Designing a minibinder against an FAD dependent oxidoreductase

How can one small protein match a surface that mixes strand backbone, nonpolar helix side chains and positively charged arginines? That is the problem at this site on the target, an FAD dependent oxidoreductase domain-containing protein from Actinomycetes. Every structure and outcome here is computed, not measured in a laboratory.

Target sequence: MTAELAVVGGGIVGCFTAYEAARAGRRVTLLERTAVAAGATAWSAGISFPLGRTPAHRRLVRLAADGYDRLAGTGGAQFLRALRIVYVVRRSGLDEFRERVVGAAVRPVTDEERDGVERLLPGVRIGAEEVLVALDGRGFAVDAGGLAGWLAGQVDVHTGQDITSVTRDGDGYRLTAGDTEWSTDQVVLATGPWTGPRPRSSLRVKRIAALHADLDTGPGDLVVSFVDDDLFFLPRPGDTTLVSFYRDVWDVDPADVDGRADTEDLRQGREAVHRRCPAAAGAITGGRAFCDAYTPGRLPLVTGYGPGLVRVHGGSGSGVRFAPGLATDALALVRTSEHPVAGR

Starting binder, 92 residues: LEDALKRLVILVSDGADSIKIEIDYDEDDDYVTVIARTDEAVFAIEIPKDDLGGMDVDDLRDEAEDVDYGDFEVENIELDDDGIVTVYLKRK

Predicted starting complex, target first:
């Protein structure tokens, strides 16, 4: 089997990479071990905050926004929805929060937005030292599983391809999946928390958990984020509200994470929610868990391993929101001697 | 080595006035790590030592100094006791 570019990994990053390469006229093949969007993509909240901790994160926010904008007018756009996000921020931290914002101005919430917060979280506890703000530009949610499936459908995708070997073969590469061999000029590895051919020792796999809550979401587009708690509430149309909270569990084996929240996830998440809103804590009905690989600085990495061999790794819980930006960087690095092309 | 350095500079250079490149020659590894960074971008390439034709760290420093970095020029180049060559580039 022969291709110009092989993309390994059918999560959202791999799907975007293959899609963008095909749009640029490259002959690309997407290779997935099991099923498209089966890993972290399937369990992700899919929310994209227009915020970045560092200038490098903020660049990825901008690149990702450009990539998501390219879906306009395609069938892929159906998987995006605009959100109104209310941020609860300590007054003393507001300047630092403003520095993280990309492409928007910080404003006070409207009365309608304040009413929406109380509707979602009856009796919510907000301290005298806290303010509620919103951004003129809005965040958005991605149906990451649906979008990954749509993107994969636009390219030559092969599932059931567990790539266990990538070796240099002349000016290109040979990839092996059981009895099947693939011959390609270039390779992008986007395998999520799995190690791949050259794992970096600084990456750690973290458990990520979120809870499900039956809340009164009204129109269903209002998110509440407690910035200093690392806690947010994401309504989902026709489904429970997703509650993201801080879960400090590291060095997990991806095979041991079965998609369900465990007893400690539920206990810690309920406690975090209860501190802000006892009524919402009482509405929790369950949860979910998955994992992702993290860098020390929470910045995903794009690393070259030879001419035309690139890995995207260390998604750090941001793989979905950064996916088009990471695809852009991966495709830029995987080129070895190409001249710049129009419409890059 | 030269191709990697030029490539990384192109990738990180958008809007930058300065670039920092680190070439990490670790005698215990079978590859050399090249990292280019600005405030907004970081890219890395690992080069197998077999592809470097027997260059030692002094050879890497000397080659890195001679590269044509396009819109950038070498402001300073250092080799530390840990085997890291650091190239400081400034926009011309």
């Amino acid at each position: 089997m022969t291709a110009e570019l092989a993309v390994v990994g059918g999560g959202i990053v791999g799907c975007f990479t293959a899609y963008e390469a095909a749009r640029a006229g490259r002959r690309v093949t997407l290779l997935e071990r099991t099923a498209v969007a089966a890993g972290a993509t399937a369990w992700s909240a899919g929310i994209s905050f227009p915020l970045g901790r560092t200038p490098a994160h903020r660049r990825l926010v901008r690149l990702a926004a450009d990539g998501y904008d390219r879906l306009a007018g395609t069938g892929g756009a159906q998987f995006l929805r605009a959100l109104r996000i209310v941020y609860v921020v300590r007054r003393s931290g507001l300047d630092e929060f403003r520095e993280r914002v990309v492409g928007a101005a910080v404003r006070p919430v409207t009365d309608e937005e304040r009413d929406g917060v109380e509707r979602l979280l009856p009796g919510v506890r907000i301290g005298a030292e806290e303010v509620l703000v919103a951004l003129d530009g809005r965040g958005f949610a991605v149906d990451a599983g649906g979008l990954a499936g749509w993107l994969a459908g636009q390219v030559d995708v092969h599932t059931g391809q567990d790539i266990t070997s990538v070796t240099r073969d002349g000016d290109g590469y040979r990839l092996t999946a059981g009895d099947t061999e693939w011959s390609t000029d270039q390779v992008v590895l986007a395998t999520g928390p799995w190690t791949g051919p050259r794992p970096r020792s600084s990456l750690r796999v973290k458990r990520i958990a979120a809870l499900h809550a039956d809340l009164d979401t009204g129109p269903g587009d209002l998110v509440v984020s407690f910035v200093d708690d690392d806690l947010f509430f994401l309504p989902r149309p026709g489904d429970t509200t997703l509650v993201s909270f801080y879960r400090d569990v590291w060095d997990v084996d991806p095979a041991d994470v079965d998609g369900r929240a465990d007893t400690e996830d539920l206990r810690q998440g309920r406690e975090a929610v209860h501190r802000r809103c006892p009524a919402a804590a009482g509405a929790i009905t369950g949860g979910r868990a998955f994992c992702d690989a993290y860098t020390p600085g929470r910045l995903p990495l794009v690393t070259g391993y030879g001419p035309g061999l690139v890995r995207v790794h260390g998604g750090s819980g941001s793989g979905v929101r950064f996916a088009p930006g990471l695809a852009t960087d991966a495709l830029a690095l995987v080129r070895t001697s190409e001249h710049p092309v129009a419409g890059r | 080595l030269e191709d990697a350095l030029k490539r990384l500079v192109i990738l990180v250079s958008d809007g930058a006035d300065s670039i920092k490149i680190e070439i990490d020659y670790d005698e215990d590894d079978d590859y050399v790590t090249v990292i280019a960074r600005t405030d907004e971008a970081v890219f890395a390439i690992e080069i197998p030592k077999d592809d470097l034709g027997g260059m030692d760290v002094d050879d890497l420093r000397d080659e890195a100094e001679d590269v044509d970095y396009g819109d950038f020029e070498v402001e300073n180049i250092e080799l530390d006791d840990d085997g890291i060559v650091t190239v400081y580039l400034k926009r011309k």

Initially, the binder's third strand pairs with the target at Gly304. Its first helix meets target Ala332 and Leu333, and its loop residue Glu40 forms a salt bridge with target Arg62. Each step is compared with the working design, the best so far.

Step 1. Which way does affinity move with Glu46Pro? Prediction: sharply downward. In the third strand, binder Glu46 forms salt bridges with target Arg198 and Arg200 and a backbone hydrogen bond with Gly304. The variant cannot be placed reliably on the target. Proline lacks both the charge and a backbone NH, so it probably disrupts strand pairing. Glu46 stays.

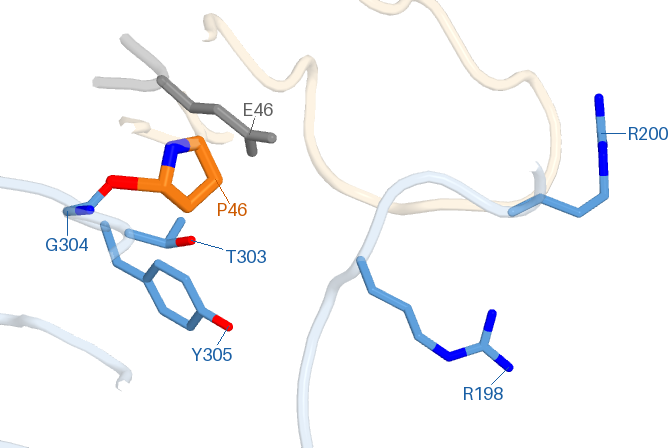
Glu46Pro, with the old side chain gray, the new one orange, and target Arg198, Arg200 and Gly304 among the residues in blue. These views use one predicted model apiece and draw its polar contacts as dashes; some don't hold up in repeat predictions, and the text doesn't count them.

Step 2. Is the variant with Arg7Ala, Phe43Asp and Ala44Arg a stronger or weaker binder? Prediction: much weaker. Binder Arg7, in the first helix, has no steady contact, but in the third strand Phe43 rests against target Asp329 and Leu333, and Ala44 against target Thr303. The variant's placement is uncertain. A carboxylate beside Asp329 may be repelled, though no replacement is isolated. All are dropped.

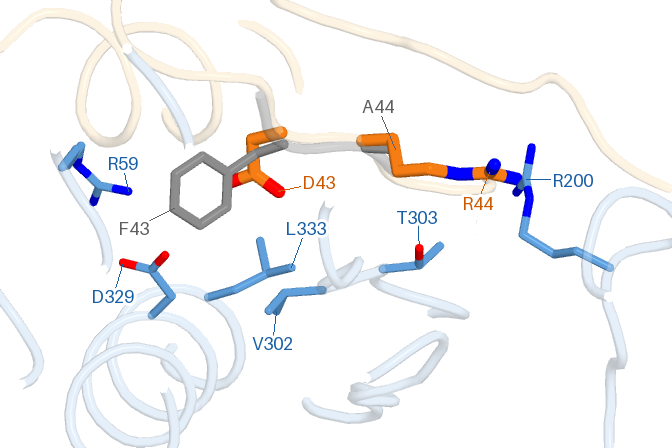
Phe43Asp and Ala44Arg, overlaid on the earlier design's pose, near target Thr303, Asp329 and Leu333.

Step 3. Imagine changing only Asp14Glu and Asn76Asp. How does affinity compare? Prediction: roughly unchanged. Neither binder position, in a loop and the fourth strand respectively, holds a target contact before or after. Binder Glu46 loses its salt bridge to target Arg198, suggesting that this pairing is dispensable. Neither replacement is kept.

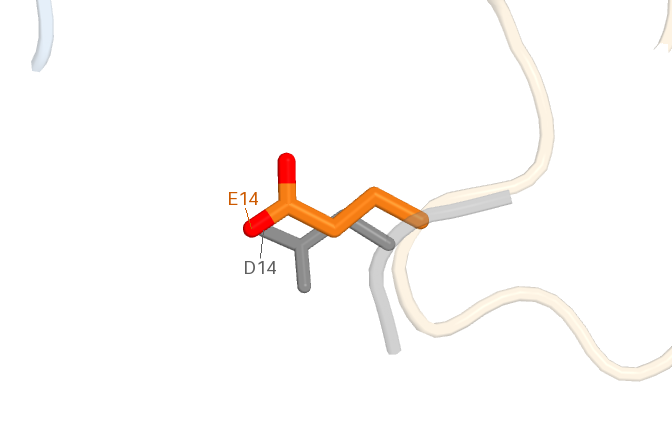
Asp14Glu, with no target residue near enough to draw.

Step 4. Are Arg7Ile, Ala44Tyr and Ile45Thr together enhancing, neutral or detrimental? Prediction: strongly detrimental. Binder Ala44 bonds to the backbone of target Gly304, and binder Ile45 touches target Leu333; afterward, no dependable binding arrangement emerges. Tyrosine may crowd the paired strands, or threonine may weaken nonpolar packing, but the three effects cannot be separated. The working design stands.

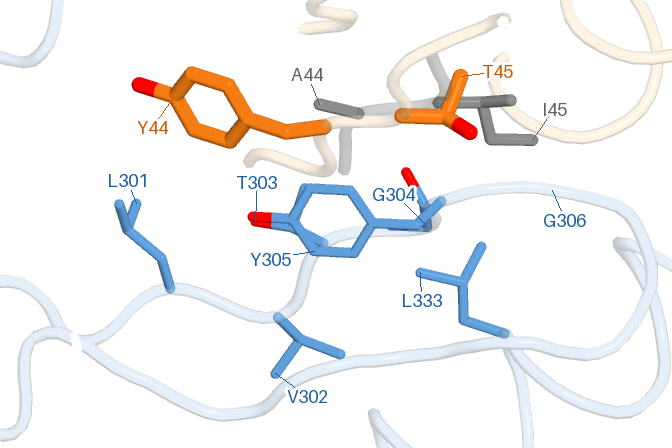
Ala44Tyr and Ile45Thr near target Thr303, Gly304 and Leu333.

Step 5. If only gains in binding count, does Arg7Trp qualify? Prediction: it does not; binding goes down. Where binder Arg7 has no lasting partner, tryptophan touches and hydrogen-bonds to target Thr336. These added contacts do not explain the decline. Arg7 stays.

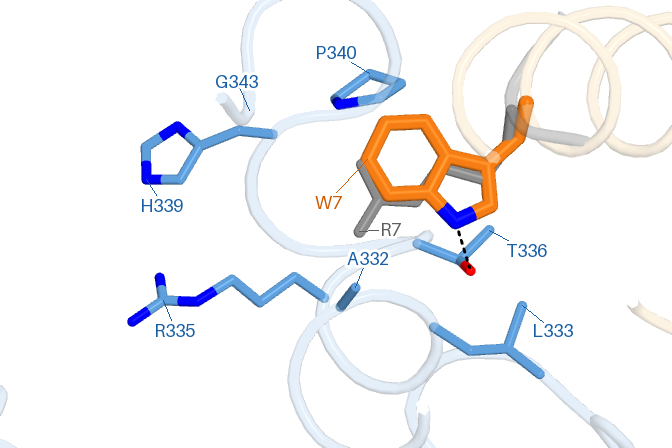
Arg7Trp near target Ala332, Arg335 and Thr336.

Step 6. Does Ile10Tyr enhance binding? Prediction: yes, it does. Ile10, in the binder's first helix, makes no steady contact, whereas tyrosine reaches target Thr336 and Val341. Binder Arg7 also gains a hydrogen bond to Thr336. The longer aromatic side chain probably extends the helix's packing surface. Tyr10 joins the working design.

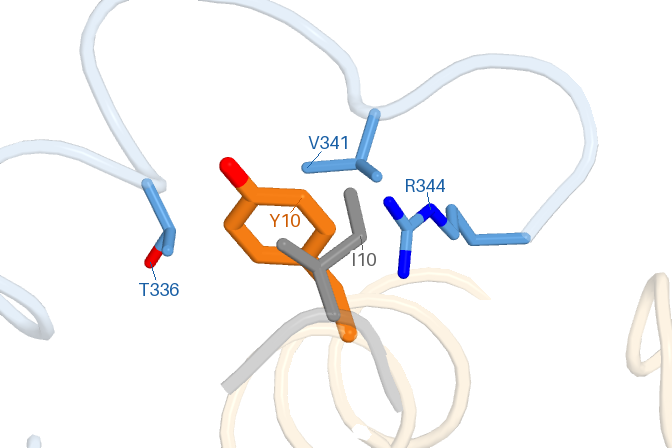
Ile10Tyr near target Thr336, Val341 and Arg344.

Step 7. Which way does affinity move with Phe43Lys? Prediction: far downward. The binder loses the ring that lies against target Asp329 and Leu333, and its position becomes uncertain. Lysine could in principle pair with Asp329, yet both charged replacements tried here accompany large losses, suggesting a need for nonpolar bulk. Phe43 stays.

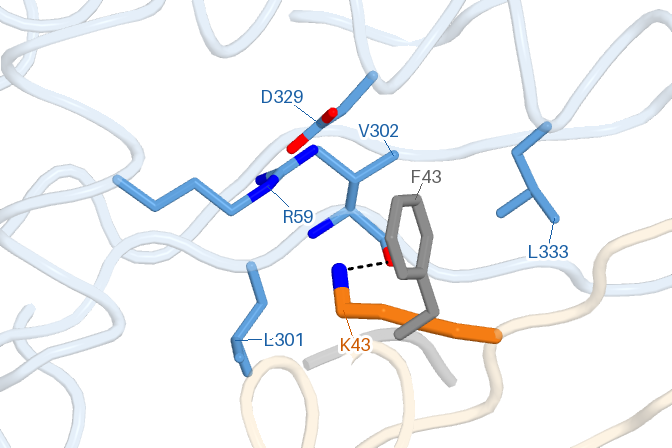
Phe43Lys near target Val302, Asp329 and Leu333.

Step 8. Is the variant with Asp39Glu and Asp71Asn a stronger or weaker binder? Prediction: stronger. Both sit in binder loops. Residue 39 still touches target Pro55 but loses a backbone hydrogen bond to target Ala56. Residue 71, previously unengaged, now lies against target Arg344 and hydrogen-bonds to its backbone. That contact may help, but neither replacement is tested alone. Both carry forward.

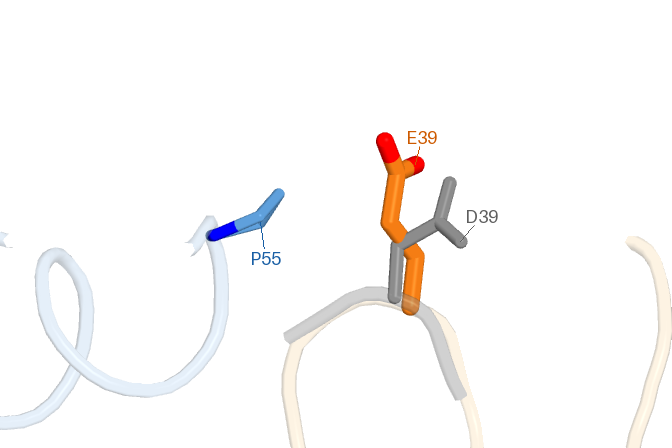
Asp39Glu beside target Pro55.

Step 9. Imagine the working design with just Ala41Arg added. How does affinity compare? Prediction: higher. In this binder loop, alanine and arginine both touch target Arg59. The longer chain may offer more packing surface, but it brings two positive charges together, so the contacts do not readily explain the gain. Arg41 is kept.

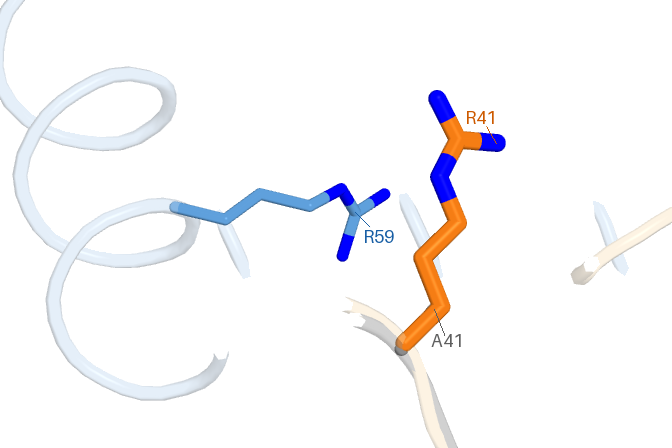
Ala41Arg beside target Arg59.

Step 10. Is Tyr31Trp enhancing, neutral or detrimental? Prediction: neutral. Tyr31, in the binder's second strand, has no stable target partner. The larger tryptophan only grazes target Arg200, apparently too lightly to matter. The working design is unchanged.

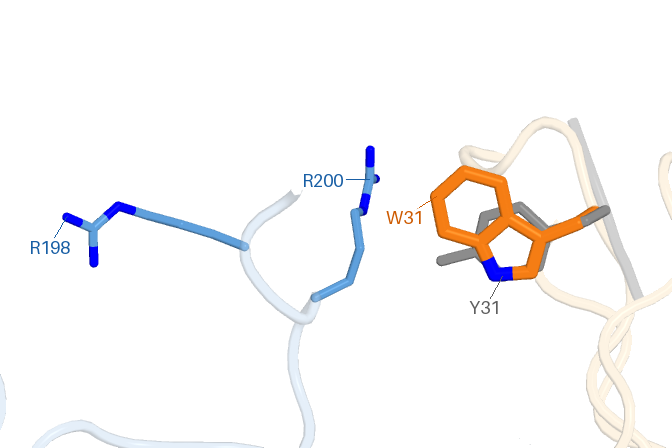
Tyr31Trp near target Arg198 and Arg200.

Step 11. Does Tyr10Met with Asp26Tyr qualify as a gain? Prediction: no; binding goes down. Binder residue 10 trades contacts with target Thr336 and Val341 for target Ala342. Binder loop residue 26, previously out of contact, just brushes target Arg200. Losing the aromatic packing from step 6 is a plausible cause, though not isolated. Both are dropped.

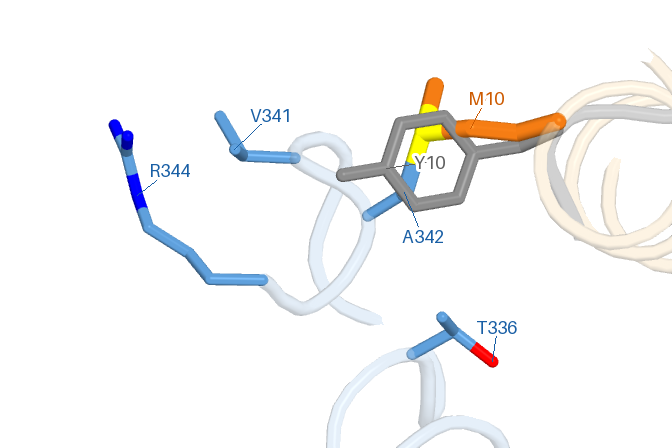
Tyr10Met near target Thr336, Val341 and Ala342.

Step 12. Does Glu46Asp enhance binding? Prediction: no, binding is essentially unaltered. By now binder Glu46 has no salt bridges and rests against target Thr303 and Tyr305. The shorter aspartate pairs with target Arg200 and keeps the Gly304 backbone bond and Tyr305 contact, but leaves Thr303. Binder Arg7 also reaches target Ser337. Gains and losses may cancel, and the replacement is not adopted.

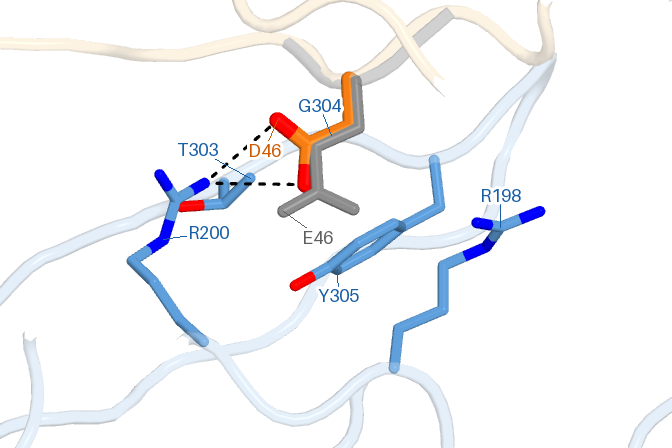
Glu46Asp near target Arg200, Thr303 and Tyr305.

Step 13. Which way does affinity move with Thr33Ser? Prediction: it stays about level. This position in the binder's second strand has no steady target contact with either side chain, so the lost methyl group probably matters little. Thr33 stays.

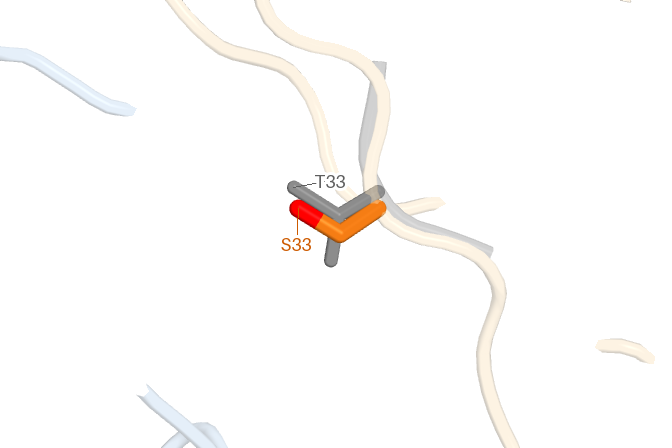
Thr33Ser, with no target residue near enough to draw.

Step 14. Is the Glu46Leu variant a stronger or weaker binder? Prediction: weaker. Leucine keeps the backbone bond to target Gly304 and the Tyr305 contact, exchanging Thr303 for target Pro197, Arg198 and Pro199. Binder Tyr31 and Thr33 also reach those prolines. The added packing apparently cannot replace a negative charge near the target's arginines. Leucine is dropped.

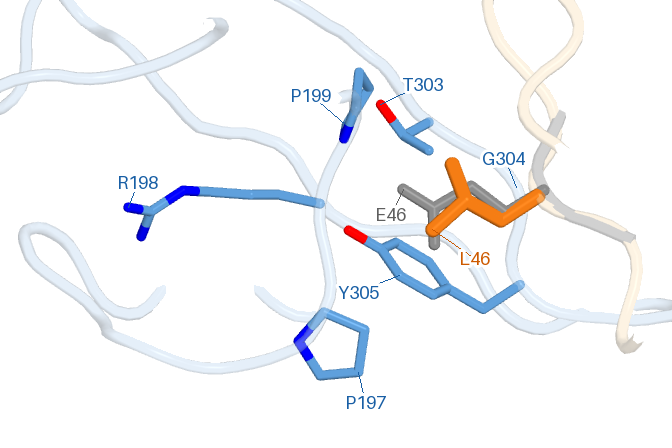
Glu46Leu near target Pro197, Arg198, Pro199 and Tyr305.

Step 15. Imagine changing only Arg7His and Tyr69Glu. How does affinity compare? Prediction: much lower. Histidine retains arginine's contacts with target Thr336, adds a bond to its backbone and touches target Ser337. However, binder Tyr10 and Leu11 both lose Thr336, and Leu11 also loses target Ala332. Binder loop residue 69 remains unengaged. The helix may sit less snugly, though either replacement could be responsible. Neither is kept.

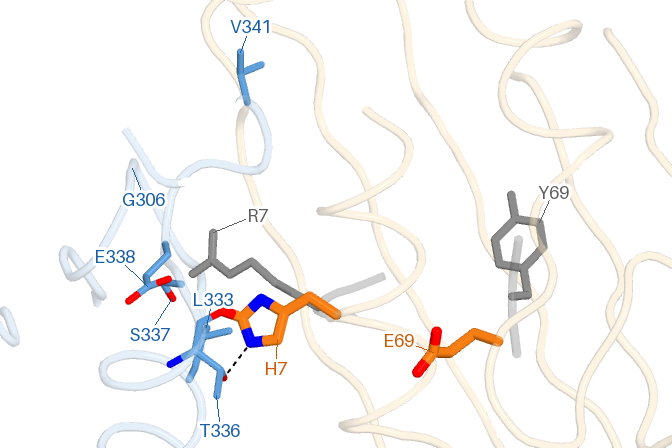
Arg7His and Tyr69Glu, with target Leu333, Thr336 and Ser337.

Step 16. Are Asp14Pro, Tyr31Trp and Glu46Asp together enhancing, neutral or detrimental? Prediction: enhancing. Binder Trp31, unlike tyrosine, lies against target Arg198 and Tyr305. Binder Asp46 keeps glutamate's contacts and adds a salt bridge to target Arg200, while binder Lys6 reaches target Arg344. Binder residue 14 stays out of contact. Since Trp31 and Asp46 are each neutral alone, the gain may reflect their cooperation, loop stiffening by proline, or both. All three carry forward.

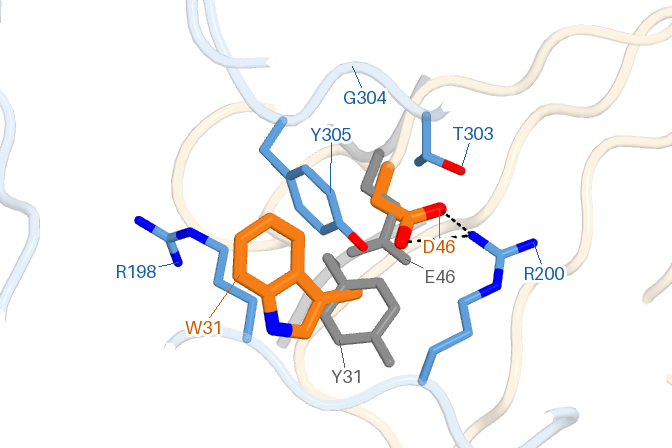
Glu46Asp and Tyr31Trp near target Arg198, Arg200 and Tyr305.

Step 17. Do Leu11Val, Val42Ala and Asp46Glu together qualify as a gain? Prediction: no; binding goes down. Binder helix residue 11 keeps target Leu333 but loses Ala332 and Thr336. In the binder's third strand, residue 42 almost loses touch with target Leu299, and residue 46 gives up its salt bridge to target Arg200. The smaller nonpolar side chains probably leave gaps, but individual effects are unresolved. All are dropped.

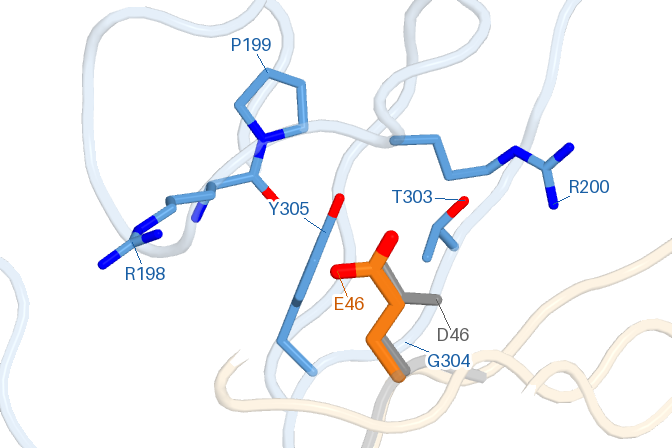
Asp46Glu near target Arg200, Thr303 and Tyr305.

The best design overall comes from step 16 and is predicted to bind far better than the start. It carries Ile10Tyr, Asp14Pro, Tyr31Trp, Asp39Glu, Ala41Arg, Glu46Asp and Asp71Asn.

Final sequence: LEDALKRLVYLVSPGADSIKIEIDYDEDDDWVTVIARTEERVFAIDIPKDDLGGMDVDDLRDEAEDVDYGNFEVENIELDDDGIVTVYLKRK

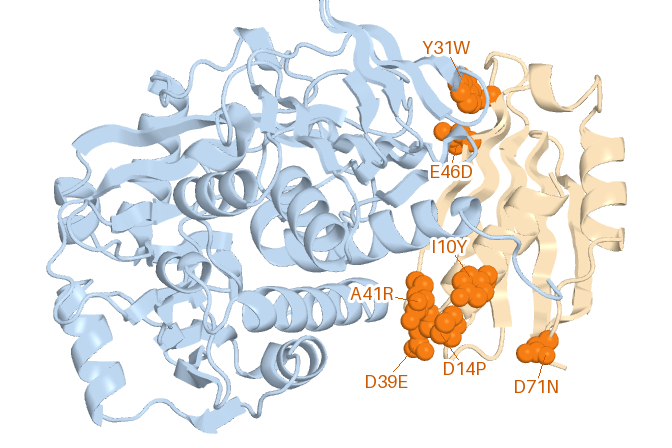
The final complex, with the target pale blue, the binder pale orange and side chains that differ from the start as orange spheres.

The predictions favor a binder strand that pairs with target Val302 and Gly304. On it, they favor phenylalanine at 43 against target Leu333 and an acidic residue at 46 near target Arg200. Binder Val42, Ala44 and Ile45 also seem worth preserving, although they change only in combinations. On the binder's helix, the predictions favor Arg7, aromatic Tyr10 and nonpolar Leu11 around target Thr336. In the binder's loop, Glu40 pairs with target Arg62, and Arg41 is preferred over alanine. Binder Trp31, Pro14, Glu39 and Asn71 have support only within groups of replacements.

The predictions disfavor proline or leucine at binder position 46, charge at 43, tryptophan at 7 and probably smaller side chains at 11 and 42. Extra contacts alone do not ensure better predicted binding.